Sequence changes in a nanobody against a Streptomyces SseB domain protein

The target is an SseB protein N-terminal domain-containing protein from Streptomyces.

Target sequence: MPVVDEVAAGRRGFARLLGEFRRAAVLVPFDAQGSLWTADFNGVRWICAFSDEEALSRFAHAQQDAGREWEYRTVLGARLLDVMVPMLPGPAGVALDAGSDEGMLFPPVEGVVPEAAVVDLGGTR

Starting nanobody, numbered sequentially rather than by an antibody scheme: QLQLVESGGGLVQAGGSMRLSCAASNNIFLYAMGWHRQAPGKQRELVAKIDNVGDDYADSVKGRFTISRDNTKNTVYLQMNSLKVEDTAVYYCAALYFLRSDPYWGQGTQVTVSS

All structures and binding effects are computed rather than measured, and may be mistaken.

In round 1, the L99->F variant is predicted to bind less tightly than the starting design. Binder L99, in CDR3, rests against target A39, F41 and F59. With phenylalanine there, no reliable complex is obtained, suggesting that a larger, rigid ring fits this hydrophobic patch poorly.

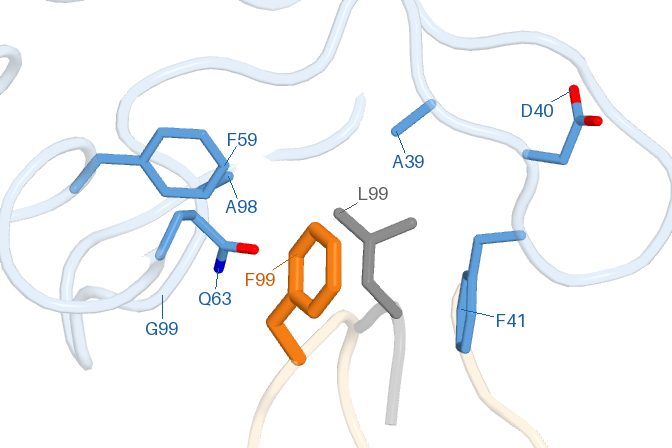
L99->F beside target A39, F41 and F59, with the old side chain in gray, the new one in orange and target residues in blue. These views use one predicted model apiece and draw its polar contacts as dashes; the text follows the consensus of the predictions, so the two can differ.

With F98->S applied in round 2, predicted binding is reduced. In CDR3, binder F98 lies among target F41, W46, C48, A95, A98 and L105. The variant has no well-defined binding mode, probably because a small, polar serine cannot fill this nonpolar site.

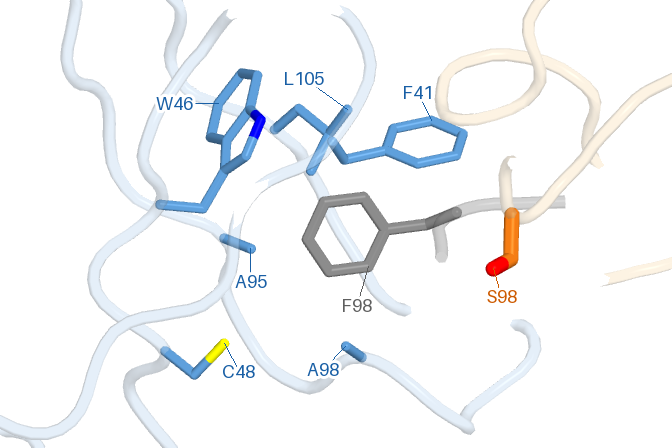
F98->S, overlaid on the earlier pose, among target F41, W46, C48 and L105.

In round 3, D51->E is expected to render the nanobody a less potent binder. Its CDR2 residue D51 only grazes target N42, yet adding one methylene at unchanged charge leaves the nanobody's placement uncertain. So marginal a contact does not explain the loss.

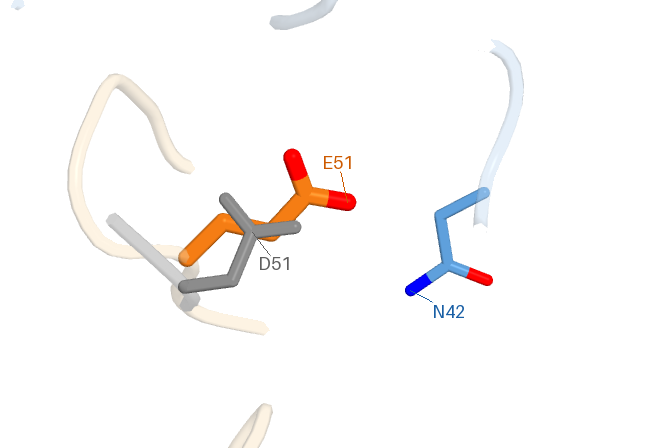
D51->E, overlaid on the earlier pose, near target N42.

Round 4 compares F98->M with the start, and the computed outcome is negative for binding. Methionine is hydrophobic, but the variant gives no dependable complex. The site around target F41 and W46 may need the breadth and rigidity of an aromatic ring as well.

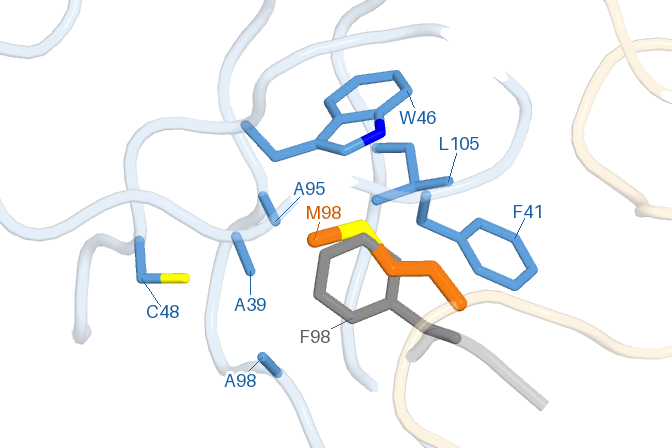
F98->M among target F41, W46, C48 and L105.

The L30->N/Y57->F/L96->F/R100->D variant of round 5 is predicted to bind more weakly than the start. Beforehand, binder L30 in CDR1 meets target G103, M104 and L105. In CDR3, L96 leans on target F41 and binder R100 brushes it, while Y57 in CDR2 has no persistent partner. The variant cannot be placed reliably. Losing nonpolar contact at position 30 is one possible cause, but the changes are not separated.

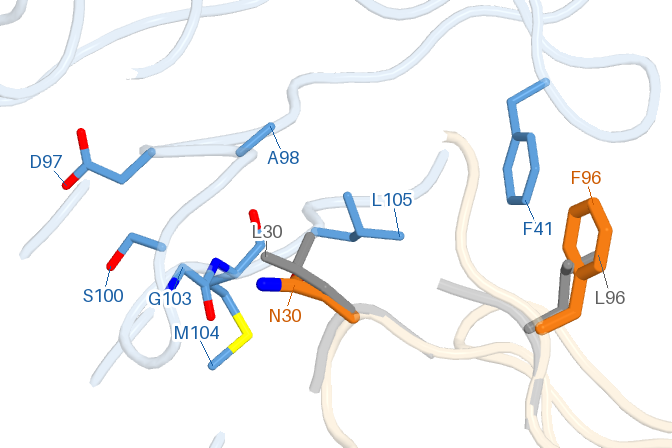
L30->N/L96->F, overlaid on the earlier pose, with target F41, G103, M104 and L105.

With L99->G applied in round 6, modelled binding is diminished. Glycine removes the side chain that meets target A39, F41 and F59, and no clear binding mode remains. Added flexibility in CDR3 may compound the lost packing.

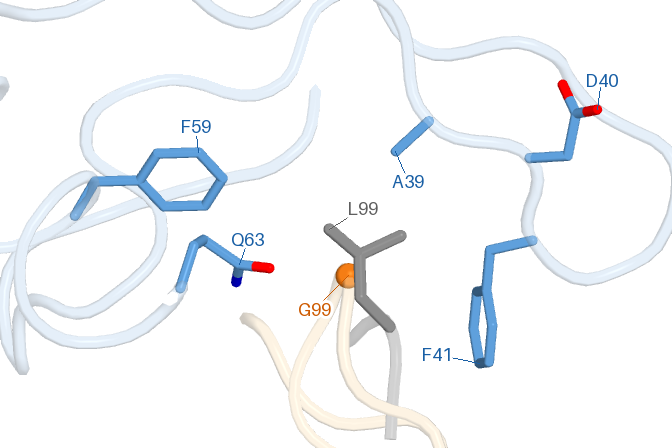
L99->G beside target A39, F41 and F59.

In round 7, L99->Q lowers the nanobody's predicted binding potency. Glutamine is close to leucine in size but would bring a polar amide to the same hydrophobic patch, and the complex is again uncertain. Together, the substitutions at binder position 99 suggest that both shape and nonpolar character matter. The start remains the best design so far.

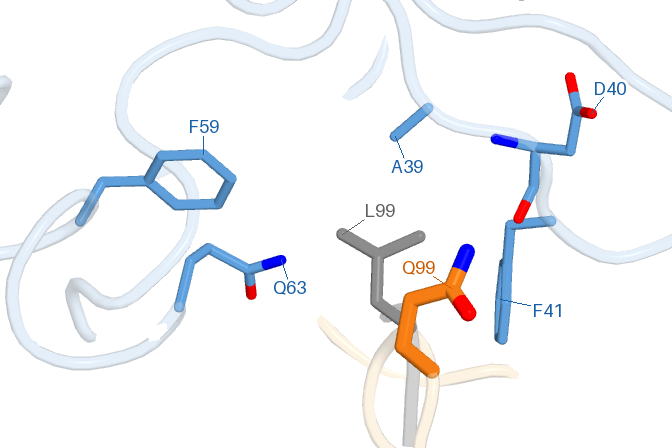
L99->Q, overlaid on the earlier pose, beside target A39, F41 and F59.

Round 8 sets L30->M against the start, with a computed outcome that is strongly positive for binding. Binder M30 keeps the contacts with target G103, M104 and L105 and also reaches target A98. Its longer, unbranched side chain plausibly follows this surface better than leucine does, outweighing the loss of packing between binder N26 and target D101. This variant becomes the best design so far.

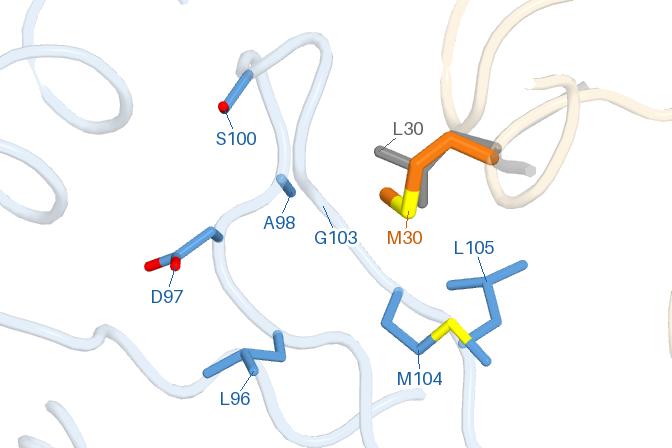
L30->M with target A98, G103, M104 and L105.

In round 9, the F29->N variant is expected to bind more tightly than the best design so far. Both residues at this CDR1 position touch target M104, so that contact does not need a ring. Elsewhere, binder V53 gains contact with target V44, although the contacts offer no clear reason for the improvement. The change is carried forward.

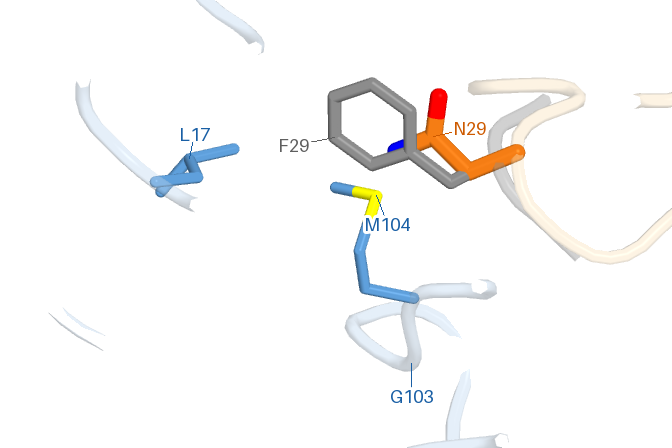
F29->N near target L17, G103 and M104.

With N52->I applied in round 10, predicted binding is greatly reduced. In CDR2, isoleucine lies against target L105 and P107 just as asparagine does. Binder D51 gains a hydrogen bond to target N42, while binder V53 leaves target V44. The bulky, beta-branched side chain may crowd the site and shift the loop, and it is not kept.

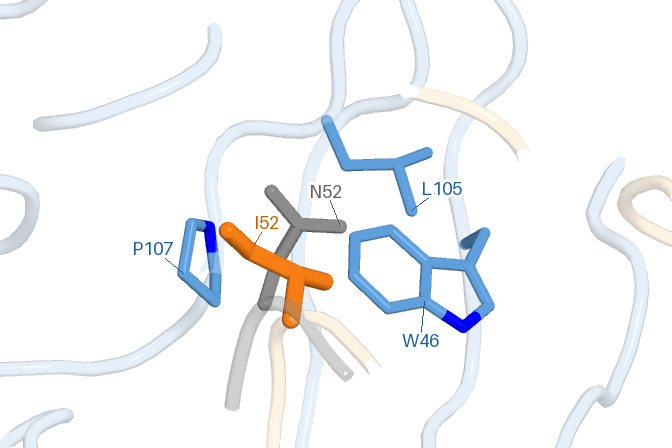
N52->I beside target W46, L105 and P107.

In round 11, N52->A/D55->S/Y57->T/L96->I is predicted to make the nanobody a more potent binder. Binder A52 still meets target L105 and P107, and binder I96 still meets target F41. In CDR2, the contact of D55 with target T124 gives way to a hydrogen bond between the backbones of binder S55 and target G123. Binder position 57 loses a faint contact with target R125. Elsewhere, binder N26 regains its packing against target D101, and binder V53 parts from target V44. Smaller side chains may let CDR2 settle more comfortably, but no single change can be credited. All four pass into the best design so far.

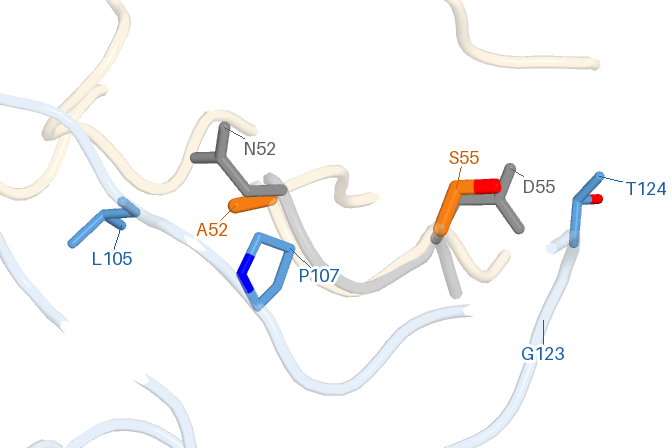
N52->A/D55->S with target L105, P107, G123 and T124.

Round 12 compares A52->N/I96->K/Y97->I/L99->G with that design, and the computed outcome is strongly negative for binding. Before the changes, Y97 in CDR3 lies against target G99 and hydrogen-bonds to the backbone of target G99 and S100. The variant replaces this tyrosine, puts a charge beside target F41, reverts binder position 52 and strips away the binder's L99 side chain. No reliable complex results, and the set is dropped. L99->G is unfavorable alone in round 6, but the shares of the other changes are unknown.

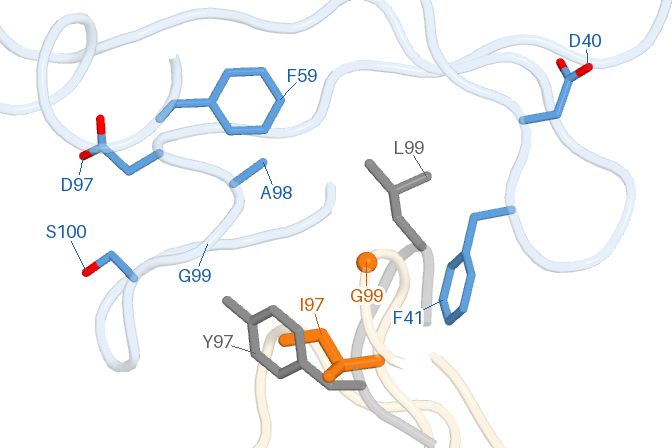
Y97->I/L99->G with target F41, F59, G99 and S100.

The G54->D/I96->N/Y97->A/R100->K variant of round 13 is predicted to bind far less tightly than the best design so far. In CDR2, G54 only skims target T124, whereas D54 rests on target L121. In CDR3, A97 loses the tyrosine's hydrogen bonds, N96 keeps only a trace of contact with target F41, and binder K100 stays as peripheral as arginine. Binder N29 also separates from target M104. The CDR3 losses plausibly outweigh the added CDR2 contact, and none of the changes is retained.

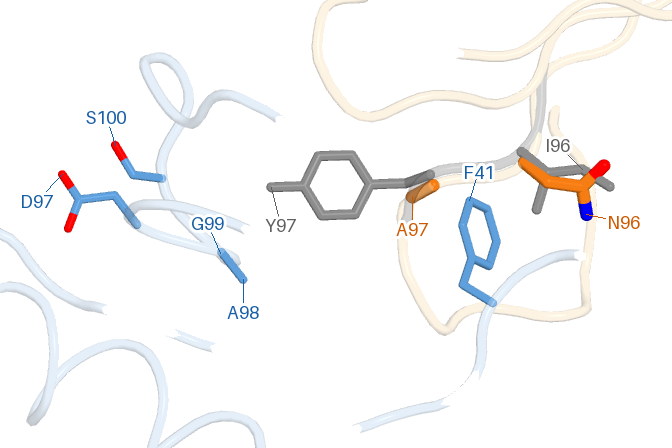
I96->N/Y97->A with target F41, G99 and S100.

With A52->D applied in round 14, modelled binding falls sharply. Aspartate still touches target L105 and P107, but these nonpolar side chains probably offer nothing to offset the cost of taking a charge out of water. Binder S55 gains a hydrogen bond to target T124, while binder N26 and N29 lose their packing against target D101 and M104, respectively. Alanine stays.

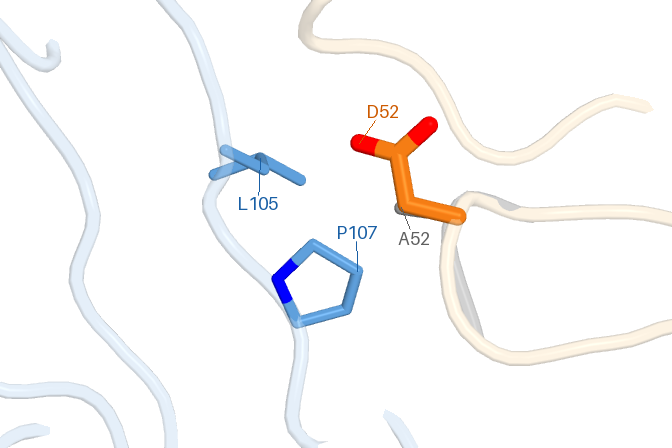
A52->D beside target L105 and P107.

In round 15, N26->R/D51->G/S55->T/Y97->G is expected to render the nanobody a much less potent binder. In CDR1, N26 hydrogen-bonds to target D101, whereas arginine finds no lasting partner despite its complementary charge. Binder G97 loses the bonds to target G99 and S100. Binder G51 remains at the fringe of target N42, and binder T55 preserves the backbone bond to target G123. Contacts also shift elsewhere, as target W46 passes from binder V53 to A52, and V53 meets target P107 and V109. Binder N29 and I96 lose their packing against target M104 and F41. The missing hydrogen bonds are a likely contributor, though no change is isolated, and the set is discarded.

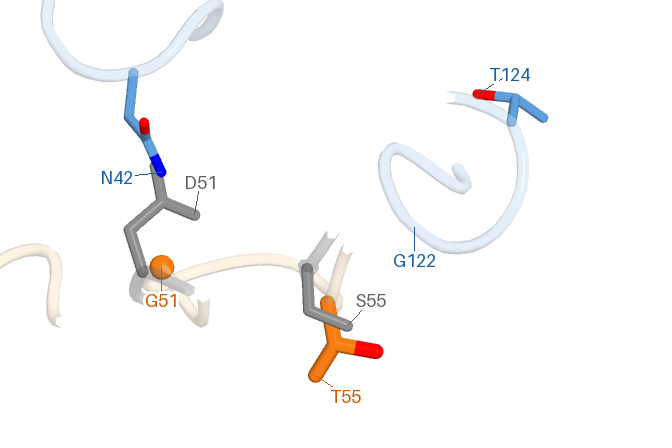
D51->G/S55->T near target N42, G122 and T124.

Round 16 sets A32->S/V53->G/Y97->F/L99->G against the best design so far, with a computed outcome that is strongly negative for binding. The changes add polarity where A32 in CDR1 meets target F41, and remove the CDR2 valine that touches target W46 and L121. They also delete the hydroxyl of binder Y97 and the side chain of binder L99. The variant has no well-defined binding mode and is not kept. Because L99->G is unfavorable by itself, the result does not establish what the hydroxyl or the other two positions contribute.

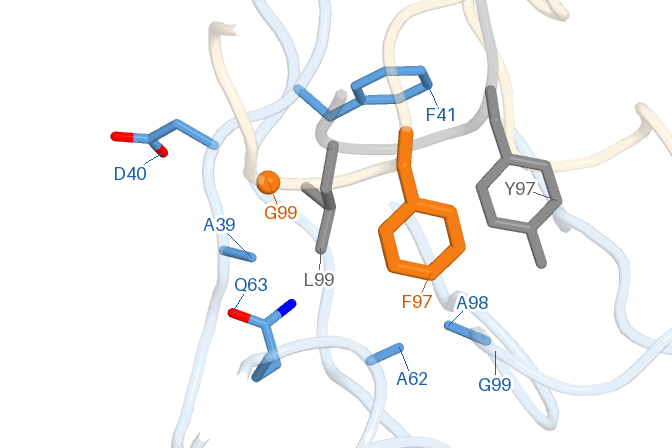
Y97->F/L99->G with target A39, F41, A98 and G99.

The best design overall is that of round 11, which carries F29->N/L30->M/N52->A/D55->S/Y57->T/L96->I. It is predicted to bind far better than the start, and its interface is modelled with confidence.

Final sequence: QLQLVESGGGLVQAGGSMRLSCAASNNINMYAMGWHRQAPGKQRELVAKIDAVGSDTADSVKGRFTISRDNTKNTVYLQMNSLKVEDTAVYYCAAIYFLRSDPYWGQGTQVTVSS

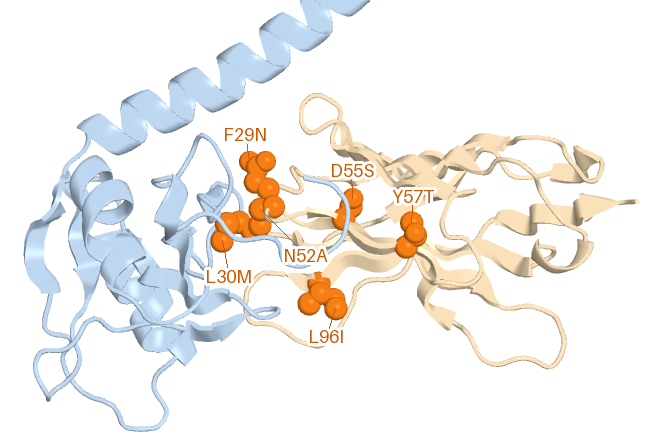
The whole final complex, with the target in pale blue, the binder in pale orange and side chains that differ from the start as orange spheres.

The predictions favor a binder whose CDR3 covers the hydrophobic surface around target F41, with phenylalanine at 98, leucine at 99 and an aliphatic residue at 96. Binder Y97 adds hydrogen bonds to the target backbone, although its replacements are seen only alongside other changes. In CDR1, methionine at 30 gives the largest single predicted gain, asparagine is preferred to phenylalanine at 29, and N26 and N27 hydrogen-bond to target D101. In CDR2, the favored arrangement keeps D51, places a small, uncharged residue at 52, sets V53 against target W46 and L121, and lets the backbone at 55 pair with target G123. The predictions argue against lengthening binder D51, putting branched bulk or negative charge at 52, removing the ring at 98, or making 99 aromatic, polar or glycine.